# Shaping a Nanobody Interface on a DUF5615 Protein

An isoleucine on an exposed strand offers a binder two things at once: a backbone to pair with and a hydrophobic side chain to lean against. It lies beside a helix in the target, a bacterial DUF5615 domain-containing protein.

Target sequence: MIRFLVDAHLPFRLVRLLRERGYDALHTSELPRGNATKDSEINALSLREKRVVVSKDADFIQSLILRGEPYKLLLVSTGNISNQVLEALFLEQLDVLCELLNTYRYVELGRAEIVAHL

Starting nanobody: QVQLQESGGGLVQPGGSLRLSCAASGFTVYKAMMSWVRQAPGEGREWVSSIRPGSDFRFYAKSVKGRFTIARDNVKNTLYLLMDSLKSDDTAVYYCAKGSGVLIGSFDSWGQGTQVTVSS

All structures and shifts in binding described here are computed predictions, unchecked by experiment. Numbering runs sequentially along each chain rather than following an antibody scheme, and residues belong to the nanobody unless marked as the target's.

The isoleucine is target I114. In the starting model, R58 and Y60 form backbone hydrogen bonds along its strand, while F57 and F59 of CDR2 rest between strand and helix. R52 and the CDR3 loop meet the helix. Each step applies one or more swaps to the running best.

## CDR loops along the target helix and strand

Step 1 makes K31->N + I104->L, and the design ranks far lower than the start. K31 in CDR1 has no stable contact, whereas I104 in CDR3 lies against target V96 and L100 and bonds through its backbone to target E99. The variant cannot be placed reliably on the target, so neither swap can be singled out. Both are dropped.

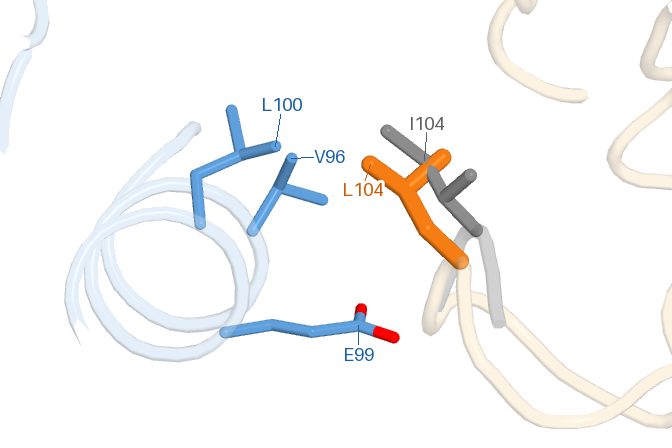
I104->L near target V96, E99 and L100, with the old side chain in gray, the new one in orange and target residues in blue. Here and below, any dashes link polar atoms that lie close in one sampled model; the text goes by what most predictions agree on, which may be fewer bonds.

With D56->N in CDR2, step 2 ranks higher and becomes the running best. Either side chain only grazes target A112, so contacts do not explain the gain. Removing a negative charge may suit a site with several acidic residues.

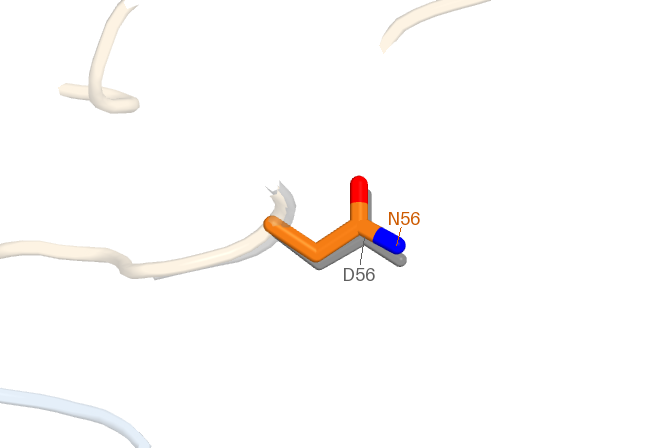
D56->N, with no target residue close enough to draw.

Step 3, G101->K + G105->N in CDR3, ranks higher, and both swaps are kept. K101 reaches target E99, where glycine had no lasting contact, while positions 104 and 105 lose their backbone bonds to that glutamate. L103 leaves target D95, and V102 replaces I104 against target V96. Farther away, R52 gains a salt bridge to target D95 and framework W47 meets target Y104. Lysine beside glutamate is plausibly favorable, but this step alone cannot divide the credit.

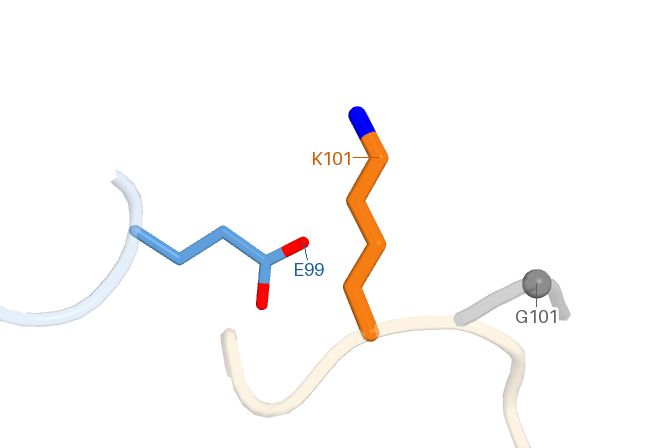
G101->K beside target E99, with the old binder laid onto the new pose.

Step 4 applies the reversal N105->G and ranks about level. Neither residue holds on to the target, although W47 loses its contact with target Y104. This points to K101 as the main source of the previous gain. The running best retains N105.

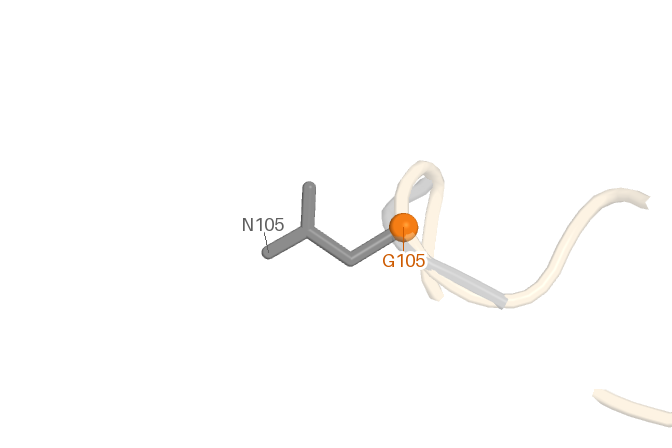
N105->G, with no target residue in drawing range.

## CDR2 and the edge of the target sheet

In step 5, R58->N + F59->V ranks far lower and is discarded. R58 pairs its backbone with target A112 and I114, but N58 keeps only the latter bond. V59 still touches target V96 and I114, with less surface than phenylalanine offers. W47 and R52 pick up new contacts, yet R52 stops packing against target Q93 and Y60 against target E113. Either swap could contribute.

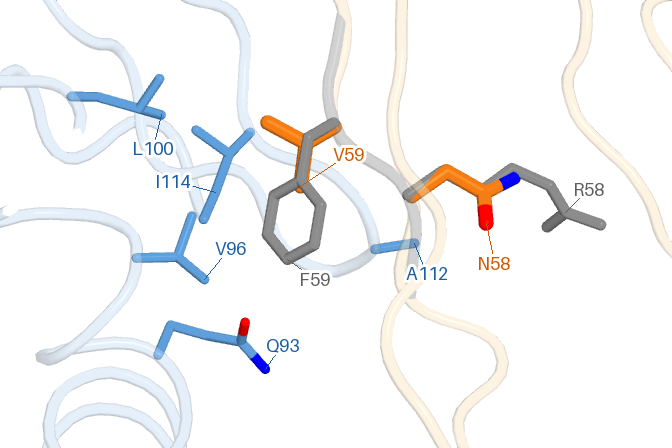
R58->N + F59->V among target Q93, V96, L100, A112 and I114.

R58->I alone, step 6, ranks far lower, so arginine stays. Both backbone bonds survive, and only the contact between Y60 and target E113 disappears, a small change for so large a drop. A long, positive side chain may suit this acidic neighborhood better than a branched hydrophobic one.

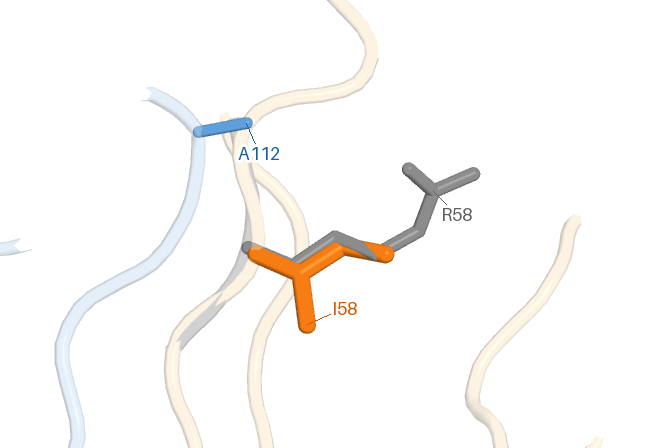
R58->I next to target A112.

Step 7 combines R52->S + F57->W + R58->W and ranks far lower, leaving the running best unchanged. Beforehand, R52 bonds to target Q93 and D95, R58 pairs with the strand, and F57 nestles among target L89, Q93 and R111 through I114. Afterward, no dependable binding arrangement emerges. Serine may be too short and the tryptophans too bulky, but their effects cannot be separated.

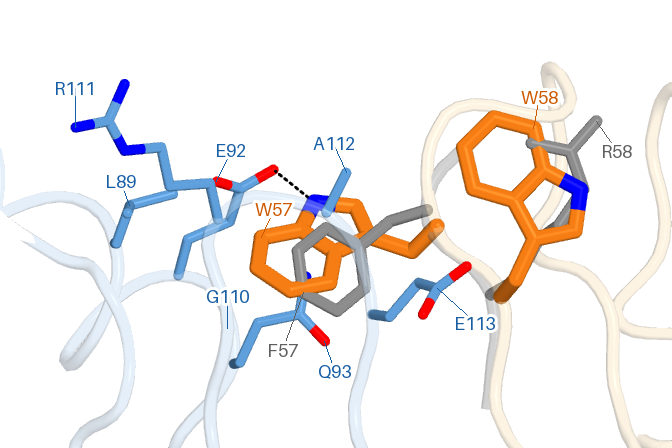
F57->W + R58->W near target L89, E92, Q93 and G110 through E113.

The design with F59->L, step 8, ranks lower and is set aside. Phenylalanine spans target V96 on the helix and target I114 on the strand, whereas leucine reaches only the valine. Nearby, F57 loses target R111 and V102 loses target V96. The aromatic ring probably fills this gap more completely.

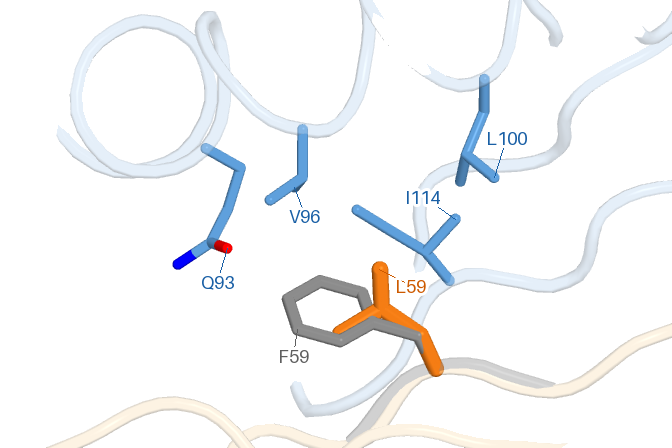
F59->L among target Q93, V96, L100 and I114.

## The CDR1 periphery and the CDR2 contact face

Step 9 introduces K31->D + A32->Y + I104->V and ranks about the same, so none is adopted. The two CDR1 positions make no sustained contact before or after, and neither does position 104, which has come away from the helix. That likely explains why even a charge reversal and an added ring are tolerated.

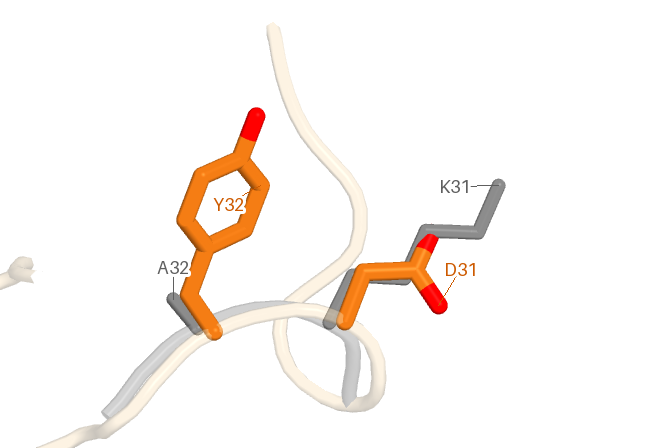
K31->D + A32->Y, with no target residue near enough to show.

In step 10, F59->V ranks lower, and phenylalanine remains. Valine keeps contact with target V96 and I114, and W47 gains target A116, but the packing of R52 against target Q93 and of F57 against target R111 is lost. Leucine causes the same two losses, suggesting that the ring also helps seat its neighbors. Because this drop is smaller than in step 5, R58->N appears to add its own penalty there.

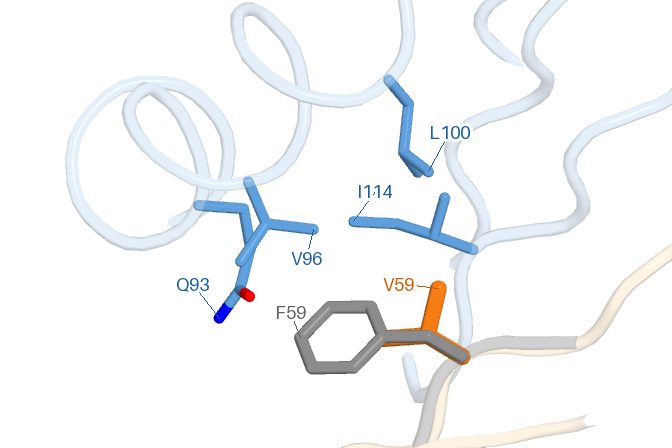
F59->V among target Q93, V96, L100 and I114.

Step 11 makes R52->V, which ranks far lower and is rejected. Arginine lies along target Q93, hydrogen bonds to it and forms a salt bridge with target D95. Valine can supply neither polar interaction, and the variant finds no convincing position on the target. Arginine's reach and charge seem to anchor CDR2 to the helix.

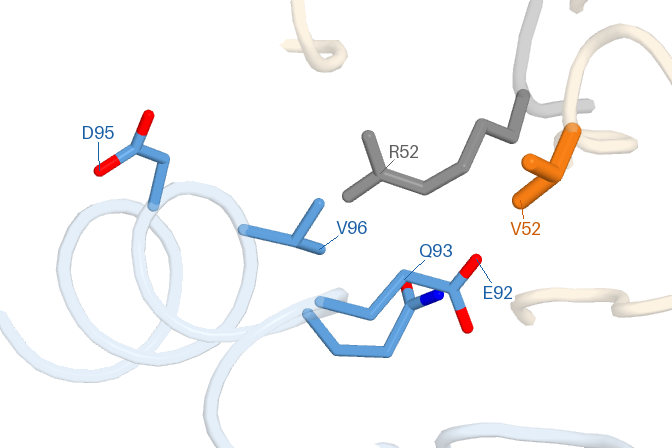
R52->V facing target E92, Q93, D95 and V96.

After K31->S in step 12, the ranking is essentially unchanged, and the running best keeps K31. Neither lysine nor serine engages the target steadily, consistent with this part of CDR1 lying outside the interface.

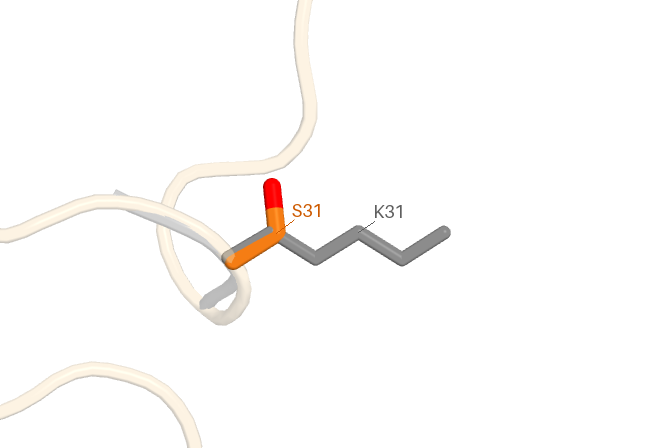
K31->S, with no target residue close enough to appear.

## The paired strand and the adjoining loops

Step 13, R58->I + K101->Y, ranks far lower and is not carried forward. The backbone pairing at position 58 persists, but Y60 and framework K65 both stop packing against target E113. Y101 also gives up lysine's contact with target E99. Since R58->I alone produces a large drop, the cost of the tyrosine, if any, is unclear.

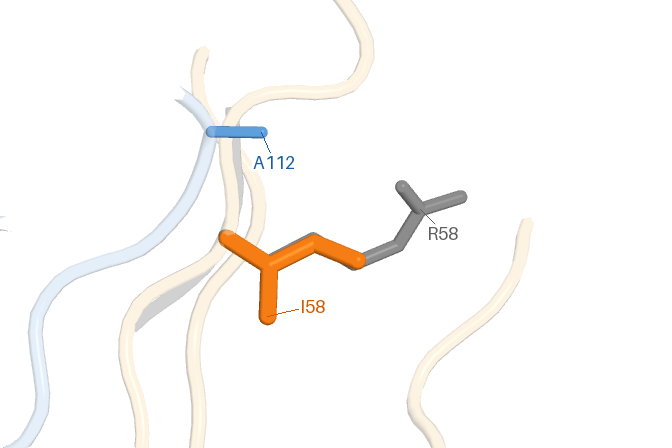
R58->I beside target A112.

With R58->K, step 14 ranks higher and becomes the running best. Lysine makes the same backbone bonds to target A112 and I114, so contacts do not reveal its advantage over arginine. Both are long and positive, unlike asparagine, isoleucine and tryptophan. A general attraction to nearby target E113 would fit that pattern, although position 58 shows no salt bridge.

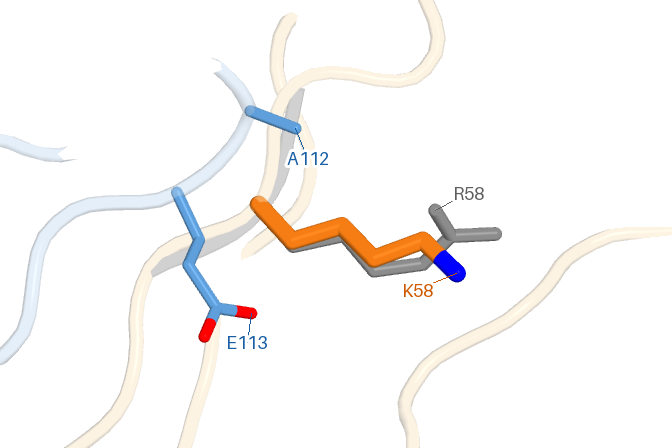
R58->K beside target A112 and E113.

## CDR3 and the acidic face of the helix

S100->D in step 15 ranks on a par with the running best, which keeps its serine. Neither residue at this CDR3 position has a persistent target partner, so the added charge is presumably too remote from the helix to matter.

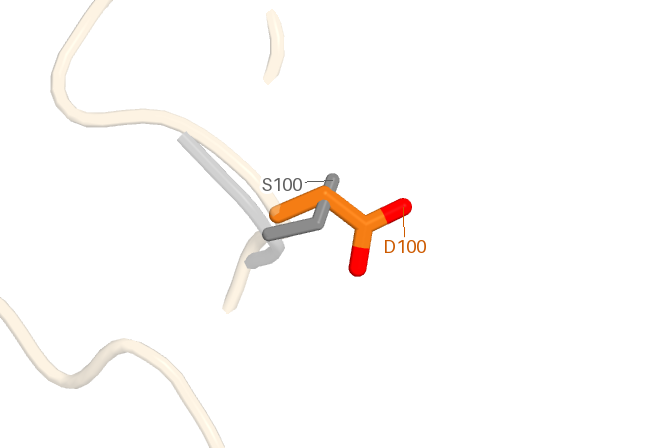
S100->D, with no target residue within drawing distance.

Step 16 brings N56->D + K101->G + I104->P, ranks higher and is carried forward whole. D56 brushes target A112 as asparagine does, G101 keeps only a trace of lysine's contact with target E99, and position 104 stays off the target. The main change is at L103, which gains a backbone bond to target E99 and settles against target L100, while V102 stops packing on that glutamate.

Proline restricts the backbone and may hold the loop in a shape that presents L103. It is not tested alone, however. The other two swaps restore starting residues, showing that earlier gains need not remain essential in a new context.

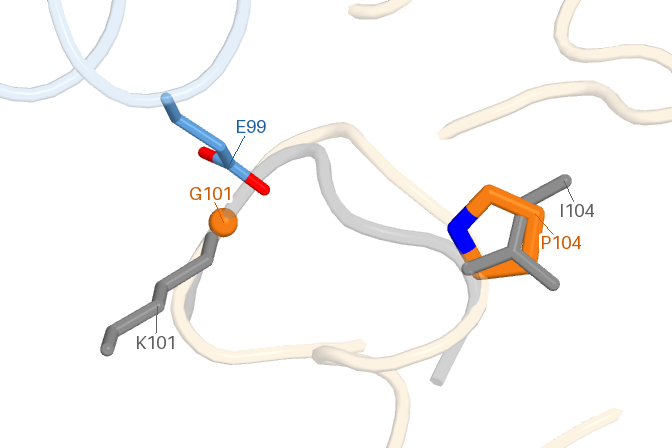
K101->G + I104->P near target E99.

In step 17, V102->I + L103->P ranks lower and is dropped. V102 covers target V96 and L100, L103 covers target E99 and L100, and both backbones bond to the glutamate. I102 merely rests against that glutamate, and P103 hardly reaches it. Proline lacks the amide hydrogen needed to donate such a bond, and isoleucine may fit less neatly than valine, so either could be responsible.

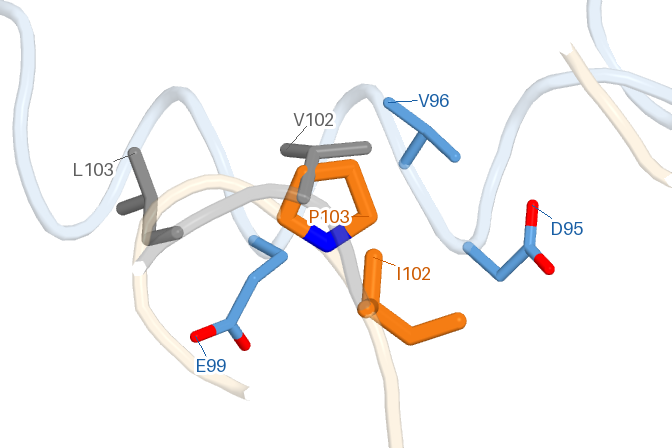
V102->I + L103->P near target D95, V96 and E99, with the old binder laid onto the new pose.

R52->E + V102->R, step 18, ranks far lower and is not kept. E52 preserves a hydrogen bond to target Q93 but loses the salt bridge and puts negative charge near target E92. R102 only skims target V96, giving up valine's packing and backbone bond. L103 shifts toward target V96 and P104 moves onto the helix, while W47 and L103 leave target L100 and L103 loses its bond to target E99. Charge repulsion and disrupted packing may both contribute.

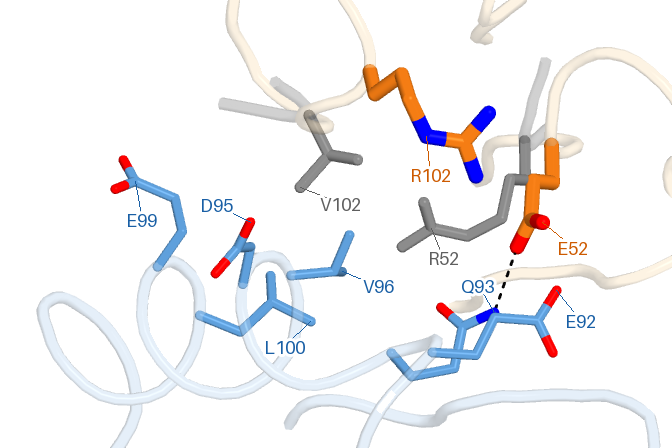
R52->E + V102->R facing target E92, Q93, D95, V96, E99 and L100.

## The whole interface

The overall best is the design from step 16. It ranks far higher than the start, has a confidently predicted interface, and differs by R58->K + I104->P + G105->N.

Final nanobody: QVQLQESGGGLVQPGGSLRLSCAASGFTVYKAMMSWVRQAPGEGREWVSSIRPGSDFKFYAKSVKGRFTIARDNVKNTLYLLMDSLKSDDTAVYYCAKGSGVLPNSFDSWGQGTQVTVSS

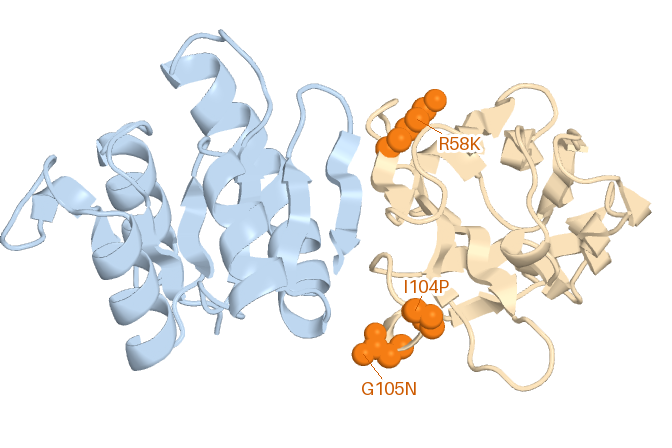
The final complex, with the target in pale blue, the binder in pale orange and side chains that differ from the start as orange spheres.

The predictions favor a binder that extends the target's sheet. The backbones of K58, Y60 and K62 pair with target A112, I114 and A116, while K65 forms a salt bridge to target E113. Position 58 does best with a long, positive side chain, with lysine ahead of arginine. Phenylalanines at 57 and 59 bridge strand and helix, though only F59 is tested by itself.

Along the helix, the predictions favor arginine at 52 for target Q93 and D95. They also favor aliphatic residues at 102 and 103 that cover target V96 and L100, alongside W47, while offering backbone bonds to target E99.

The modelled choices to avoid are a short or acidic residue at 52, a branched hydrophobic one at 58 and smaller aliphatic ones at 59. Arginine at 102 and proline at 103 are also suspect, although they, like glutamate at 52, appear only in combined swaps.